# A minibinder against a phage gp6-like head-tail connector protein

The target is a phage gp6-like head-tail connector protein from Pseudomonadota.

Target sequence: MPTPTLEQAKLHLRVDFDADDTLITSLLAAAVESASNYLGRPIPWPRLDSDGEPVLDQDGEPIEEPVPESVNAAIKLELGALYANREPGAPVSSSAFRALLMPYRIGIGV

Starting binder sequence: SLLGSGPNIIIPYPKDKRARRRVRRILRRVVRRFNAELRREGLPEAEVNFMPWPEKDGRREIRFFIVGLSAAQIERLREEIERALAAQ

Every structure and every verdict on binding below comes from computation, and none from experiment.

## The N-terminal loop and the strands

The first variant combines Gly6Lys, in the binder's N-terminal loop, with Phe65Leu, in its third strand. Gly6 only grazes target Asn37, while Phe65 rests against target Asn37 and Gly40. The variant scores below the starting design, which remains the parent sequence. No reliable pose emerges, so the new contacts are unknown. Leucine may cover the exposed backbone around a glycine less well than a flat ring does, but the lysine could equally be responsible.

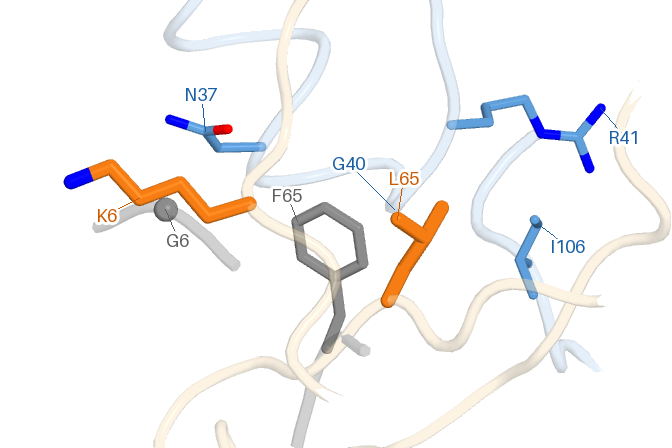
Phe65Leu and Gly6Lys, with old side chains in gray, new ones in orange, and target Asn37, Gly40, Arg41 and Ile106 in blue. In every panel, a dashed line is a polar contact in that particular model; the text goes by what most predictions agree on, which may be fewer bonds.

Gly4Glu changes the same loop, and Phe50Met accompanies it in the second strand. Both old residues are marginal to the interface, with Gly4 brushing target Tyr38 and Phe50 brushing target Ile106. Predicted affinity is higher, and both mutations enter the parent sequence. Glu4 still only skims Tyr38, and Met50 has no persistent partner, but the neighboring binder Met51 gains contact with target Pro42. The benefit may therefore be indirect, through the seating of the strand, and cannot be assigned to either mutation alone.

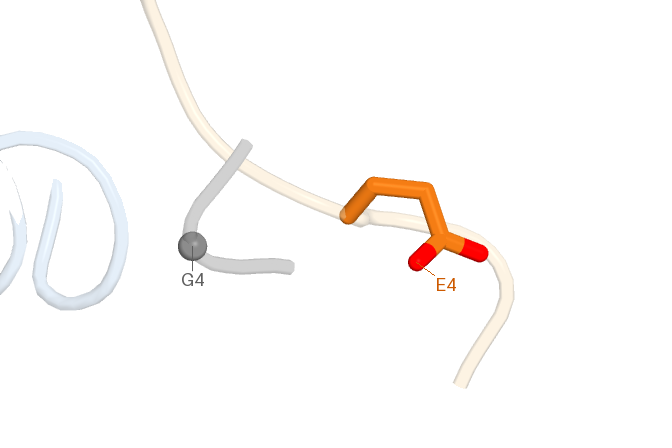
Gly4Glu, with the old binder superimposed on the new pose and no target residue near enough to draw.

## The first helix, the strands and their loops

Arg24Val, in the first helix, comes with Asn49Asp, in the second strand. Arg24 lies against target Asp51 and Glu53, donating a hydrogen bond to the backbone of the former and forming a salt bridge with the latter. Asn49 contacts target Ile106. The calculation strongly disfavors the pair and yields no dependable complex. Valine cannot reproduce arginine's polar interactions, and both mutations make the binder more negative, which probably suits this acidic target poorly.

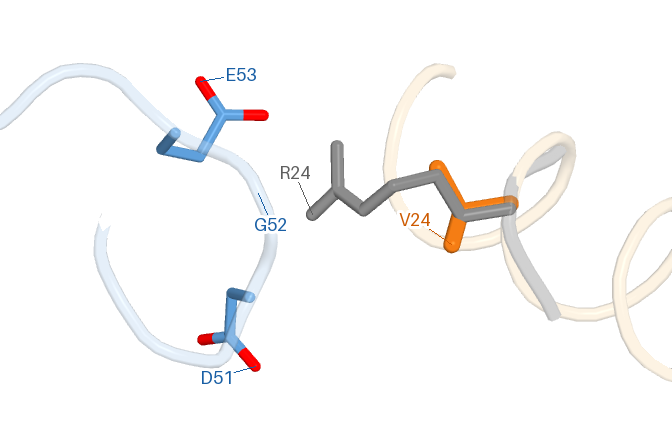
Arg24Val, with the variant superimposed on the parent pose beside target Asp51, Gly52 and Glu53.

Ser1Ala and Gly6Asp both alter the N-terminal loop, where Ser1 has no lasting contact and Gly6 lightly touches target Asn37. This variant scores far below the parent sequence, and its placement is uncertain. Such sparse original contacts do not explain the loss. One possibility is that position 6 needs the backbone freedom of glycine, which both aspartate and the earlier lysine restrict.

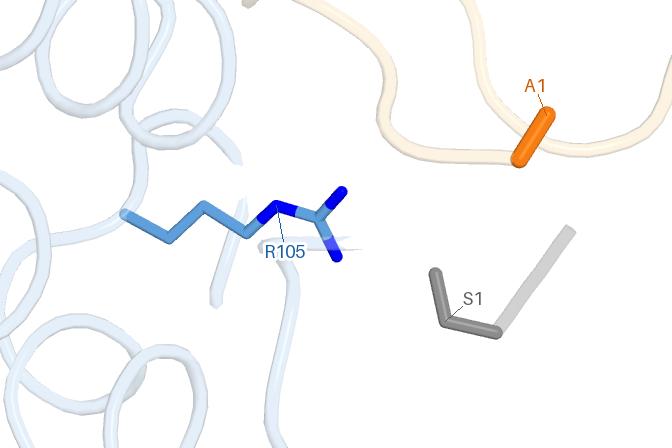
Ser1Ala, with the variant overlaid on the parent pose and target Arg105 drawn.

Glu47Met, in the second strand, is paired with Phe65Leu. In the parent sequence, Glu47 sits at the fringe of target Ile106, Gly107 and Ile108, and Phe65 covers target Asn37 and Gly40. The combination is inferior by the score, with no trustworthy pose. Leucine at position 65 has now accompanied losses with different partners, which casts suspicion on it without isolating its effect.

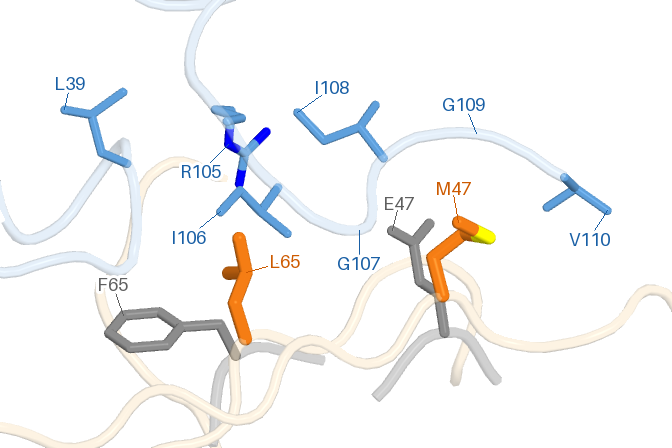
Phe65Leu and Glu47Met, shown with target Leu39 and the target segment from Arg105 to Val110.

Met51Trp and Trp53Val in effect move a tryptophan from a binder loop into the second strand. Met51 contacts target Arg41, Pro42, Leu48 and Ile106, while Trp53 lies across target Gly40, Arg41 and Pro42. The exchange is expected to hurt binding, and the model cannot place the variant with confidence. An indole ring offers a broad face to proline and to flat peptide groups, and valine probably cannot cover the same surface. The added bulk at position 51 may also be hard to accommodate.

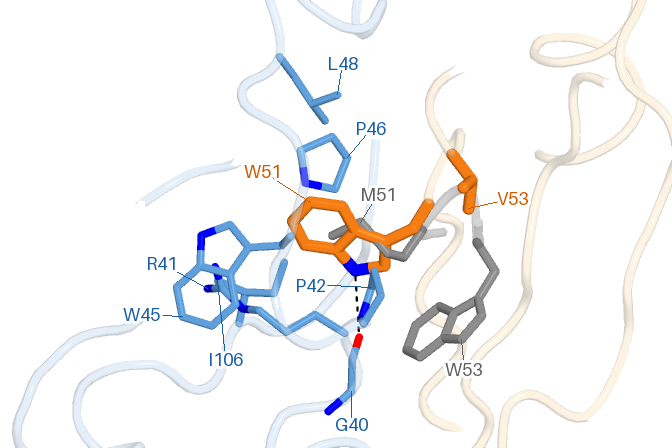
Met51Trp and Trp53Val, with target residues including Gly40, Arg41, Pro42, Leu48 and Ile106.

Arg24Leu replaces the helix residue that bonds to target Asp51 and Glu53, and Phe65Tyr adds a hydroxyl to the ring over target Asn37 and Gly40. Predicted affinity is much lower, and no clear binding geometry results. Leucine, like valine before it, has neither the charge nor the side-chain donors for the target's acidic loop. That loss could account for the result, so the tolerance for tyrosine remains unknown.

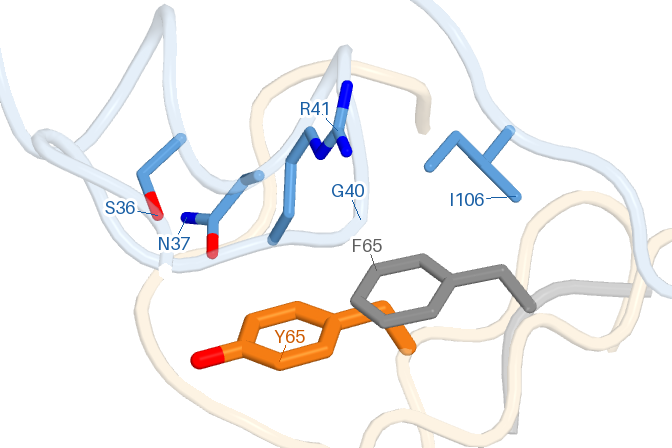
Phe65Tyr beside target Ser36, Asn37, Gly40, Arg41 and Ile106.

Glu4Trp and Phe65Asn add an aromatic ring at one site and remove one at another. Glu4 has only glancing contact with target Tyr38, whereas Phe65 sits against target Asn37 and Gly40. The variant scores below the parent sequence. The binder shifts, with Trp4 lying against target Arg105 and Asn65 retaining only Gly40, while binder Pro52 picks up target Leu48 and target Pro54. The new packing apparently fails to make up for what is given away, whether that is the phenyl ring, the glutamate or the earlier pose.

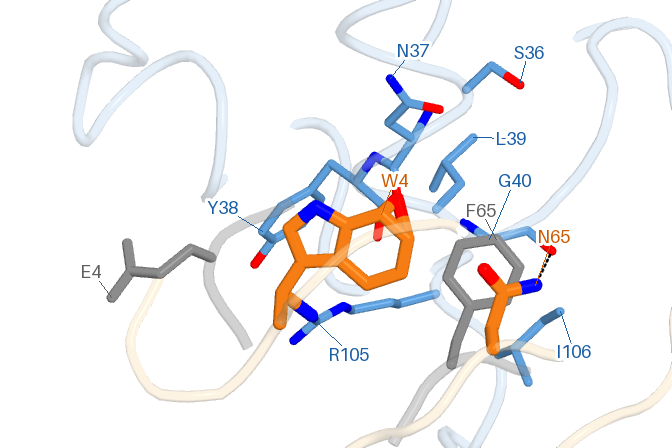
Glu4Trp and Phe65Asn, with target Ser36 through Gly40, Arg105 and Ile106.

Arg28Tyr changes a helix residue that just reaches target Asp51, and Pro54Thr changes a binder loop residue that rests on target Pro42. By the score, the result is greatly inferior, and its pose is unresolved. Proline supplies a nonpolar ring and restrains the backbone, so its loss may loosen the loop that carries binder Trp53. The helix also loses a positive charge near the target's acidic loop, and the two effects cannot be separated.

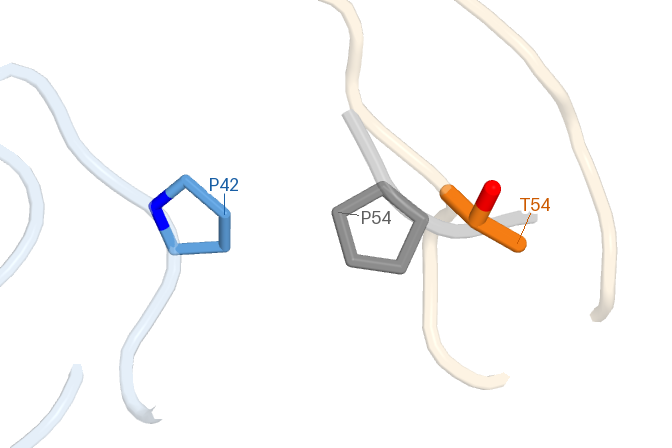
Pro54Thr, with the variant placed on the parent pose next to target Pro42.

Pro52Ser is tested together with Phe65Met. Binder Pro52 makes light contact with target Pro42, Leu48 and Gly52, and Phe65 occupies its patch on target Asn37 and Gly40. These mutations are expected to hurt considerably, and no convincing complex is obtained. Both replace a ring with a more flexible residue, so the binding surface may be less well organized in advance.

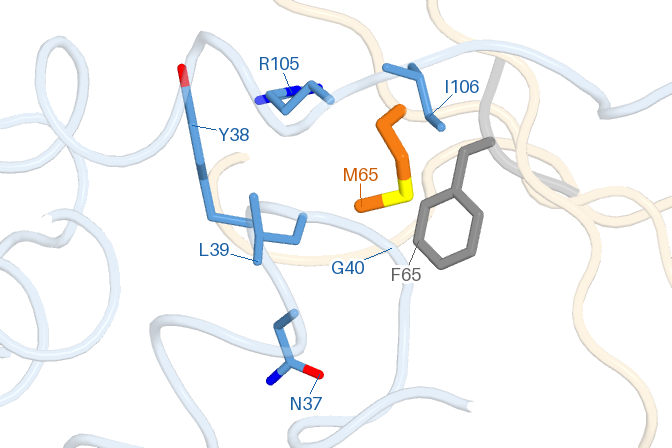
Phe65Met, shown with target Asn37 through Gly40, Arg105 and Ile106.

Arg24Ala and Trp53Ile involve two separate patches, the arginine's on target Asp51 and Glu53 and the tryptophan's on target Gly40, Arg41 and Pro42. The variant is heavily disfavored by the calculation, which leaves its orientation in doubt. Alanine cannot form the salt bridge, and branched isoleucine is probably no better a substitute for a flat indole than valine is. The result agrees with the earlier variants at both positions.

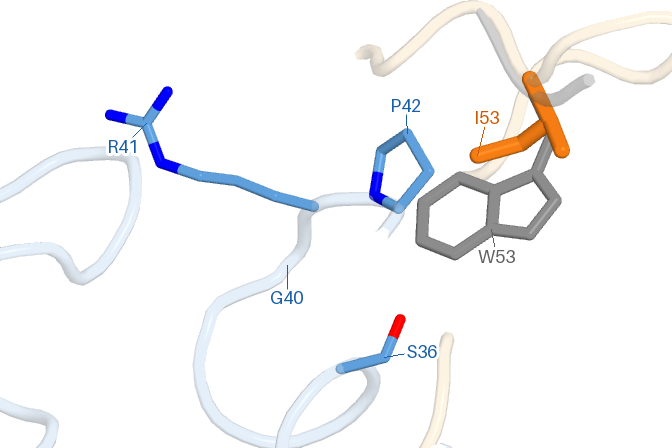
Trp53Ile, with the variant overlaid on the parent pose near target Ser36, Gly40, Arg41 and Pro42.

Ser5Pro, in the N-terminal loop, is combined with Met51Ala. Ser5 scarcely reaches target Asn37, while Met51 contacts target Arg41, Pro42, Leu48 and Ile106. Predicted affinity is much higher, and this variant becomes the parent sequence.

The pose shifts, and Ala51 keeps only Arg41. The backbone of Pro5 now forms a hydrogen bond with target Asn37, the backbone of binder Glu4 bonds to target Ser34, and binder Leu3 settles against target Ala30 and Leu82. Proline may hold the loop in a shape that fits the target's helices, while the smaller alanine may let the strand reseat. Neither mutation is tested alone, but the pair shows that a design can improve even as one side chain gives up contacts.

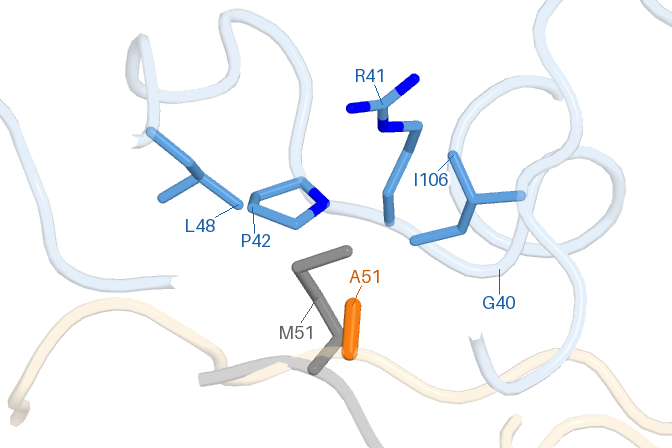
Met51Ala among target Gly40, Arg41, Pro42, Leu48 and Ile106.

## The target's C-terminal tail and helical face

Asn35Gln lengthens a binder helix residue with no regular target partner. Glu47Gln neutralizes a side chain that, in the current parent sequence, forms a salt bridge with target Arg105. The variant scores far below its parent. Gln47 merely grazes target Ile108, and although binder Asn49 gains target Ile106, the hydrogen bond from Pro5 to target Asn37 disappears. Binder Arg24 and Arg28 also lose their packing against target Gly52 and Ile108, respectively. The salt bridge plausibly helps hold the whole binder in register, though an effect of Gln35 is not excluded.

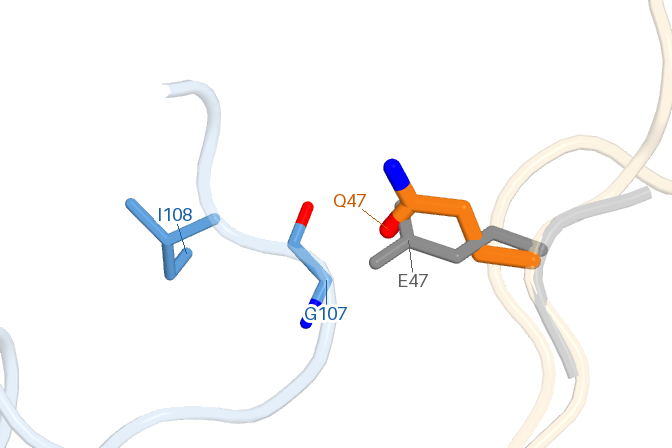
Glu47Gln, with the old binder superimposed on the new pose beside target Gly107 and Ile108.

Leu2Glu and Arg21Asp each introduce a carboxylate. Leu2 nestles against target Ala81, Leu82 and Pro91, and its backbone forms hydrogen bonds with target Ser93 and the Pro91 backbone. Arg21, in the first helix, only brushes target Asp51. Predicted affinity is sharply lower. Glu2 finds no stable contact, and Asp21 lies close to the like charge of target Glu53. Binder Leu3 loses target Ala30, Pro5 loses its bond to target Asn37, and Arg24 loses target Gly52. A charge is probably unwelcome on leucine's nonpolar patch, and repulsion at the helix may add to the cost.

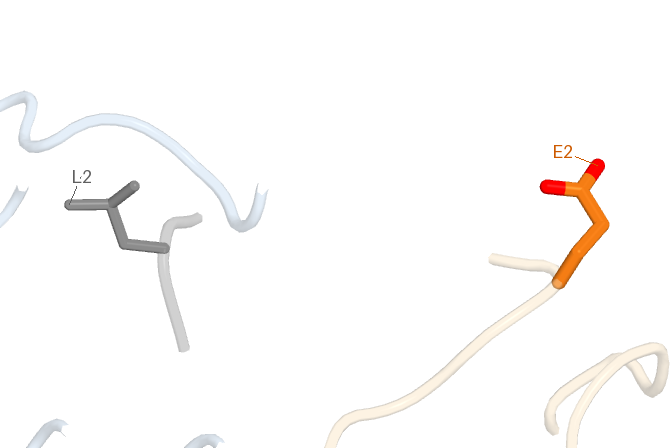
Leu2Glu, with the old binder overlaid on the new pose and no target residue within drawing range.

Arg28Phe is joined by Phe65Asp. Arg28 now lies along Ile108, Gly109 and Val110 of the target's tail, and Phe65 still covers target Asn37 and Gly40. The variant is far inferior by the score and has no well-defined pose. Aspartate would put a strongly hydrated charge where a nonpolar ring meets the target, which is a likely penalty. Phenylalanine may also follow the tail less readily than flexible arginine.

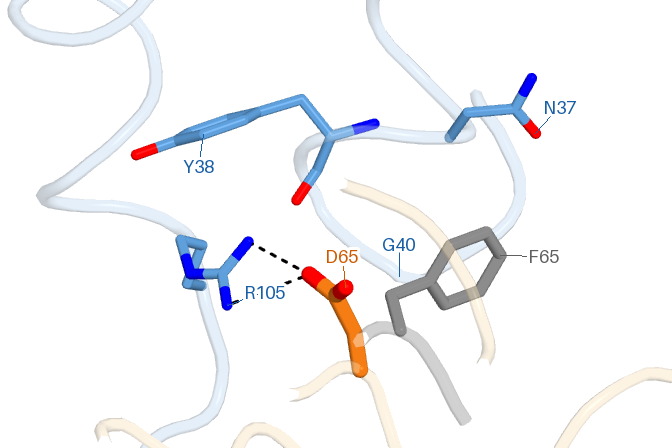
Phe65Asp with target Asn37, Tyr38, Gly40 and Arg105.

Leu2Gln and Asn49Gln place glutamine in both the N-terminal loop and the second strand. Leu2 occupies the patch formed by target Ala81, Leu82 and Pro91, while Asn49 contacts target Arg105 and bonds to the backbone of target Gly107. The calculation disfavors this pair by a wide margin. In a shifted pose, Gln2 only skims target Arg98, and Gln49 transfers both its packing and its hydrogen bond to target Ile106. Binder Leu3 leaves target Ala30 and Leu82, and Glu4 loses its bond to target Ser34. Neutral glutamine leaves the patch just as glutamate does, suggesting that position 2 needs a hydrophobic side chain.

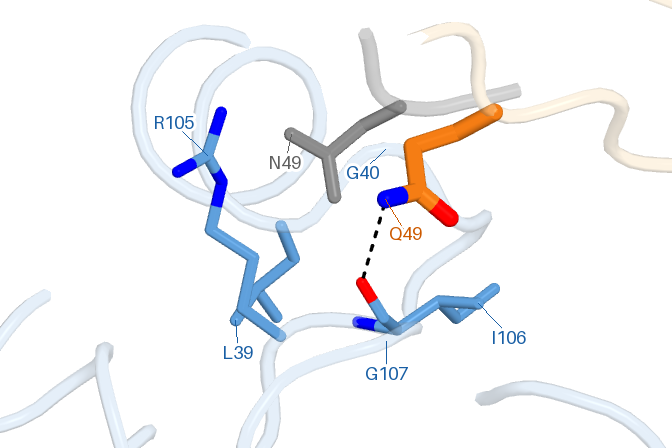
Asn49Gln beside target Leu39, Gly40, Arg105, Ile106 and Gly107.

Leu3Ile alters the branching of the side chain on target Ala30 and Leu82, and Trp53Asn replaces the ring on target Gly40, Arg41 and Pro42. Together they are expected to hurt greatly, and the binder cannot be positioned reliably. Loss of the indole is a plausible cause, since every variant lacking it scores below its parent. Whether isoleucine alone would fit at position 3 remains open.

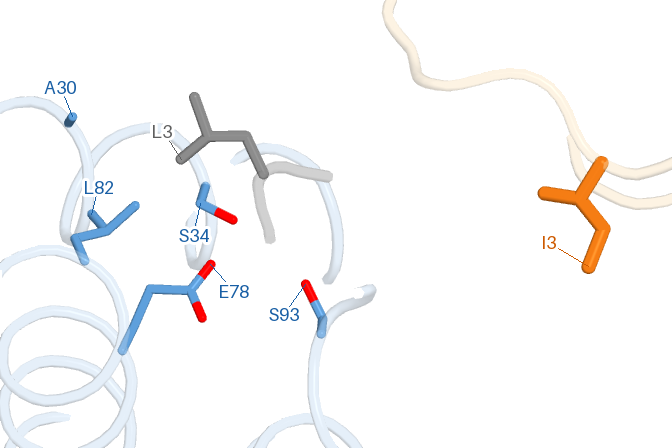
Leu3Ile, with the variant placed on the parent pose among target Ala30, Ser34, Glu78, Leu82 and Ser93.

Arg21Met accompanies Met50Leu. Arg21 is at the edge of target Asp51, whereas Met50 now lies against target Ile108 and shares a backbone hydrogen bond with target Gly107. Predicted affinity is lower. Met21 keeps the faint contact with Asp51, and binder Leu2 gains target Val92, but Leu50 loses both of methionine's interactions and only grazes target Ile106. Unbranched methionine may let the tail approach the strand more closely, although removing a positive charge near the acidic loop could also matter.

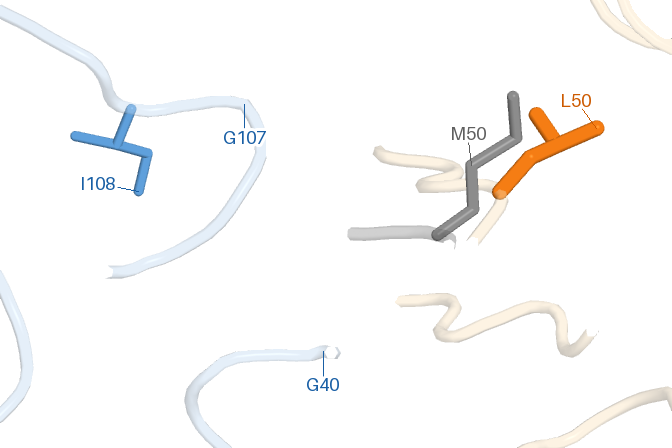
Met50Leu with target Gly40, Gly107 and Ile108.

## The interface as a whole

The best design carries Gly4Glu, Ser5Pro, Phe50Met and Met51Ala. It scores far above the starting design, and its interface is predicted with confidence.

Final binder sequence: SLLEPGPNIIIPYPKDKRARRRVRRILRRVVRRFNAELRREGLPEAEVNMAPWPEKDGRREIRFFIVGLSAAQIERLREEIERALAAQ

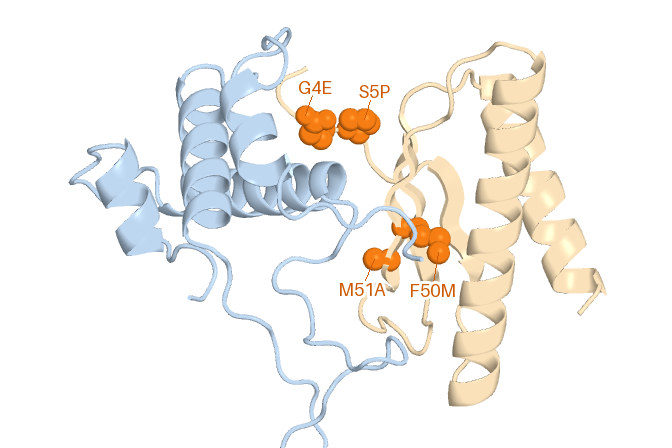
The whole final complex, with the target in pale blue, the binder in pale orange and side chains that differ from the start as orange spheres.

Because the mutations come in pairs, preferences at single positions are inferences. On the target's helical face, the predictions favor a loop with hydrophobic Leu2 and Leu3 covering target Ala30, Ala81, Leu82 and Pro91. Binder Glu4 and Pro5 add backbone hydrogen bonds, and in the final model Glu4 also bonds to target Ser93 and forms a salt bridge with target Arg98.

Along the target's tail, the favored binder offers acidic Glu47 to Arg105, hydrogen bonds from Asn49 and the Met50 backbone to Gly107, and packing around Ile108 from Arg28, Val31, Arg32, Val48 and Met50. Over target Asn37 to Pro42, it presents the rings of Trp53, Pro54 and Phe65, with a small alanine at position 51. At the target's acidic loop, binder Arg20 and Arg24 supply positive charge to Glu53.

The predictions disfavor variants that put a polar residue at binder position 2, neutralize position 24 or 47, bring a carboxylate near target Glu53, or replace binder Gly6, Trp53 or Phe65. They also counsel care with conservative substitutions along the second strand, where glutamine at position 47 or 49 and leucine at position 50 each accompany altered contacts with the tail and lower predicted affinity.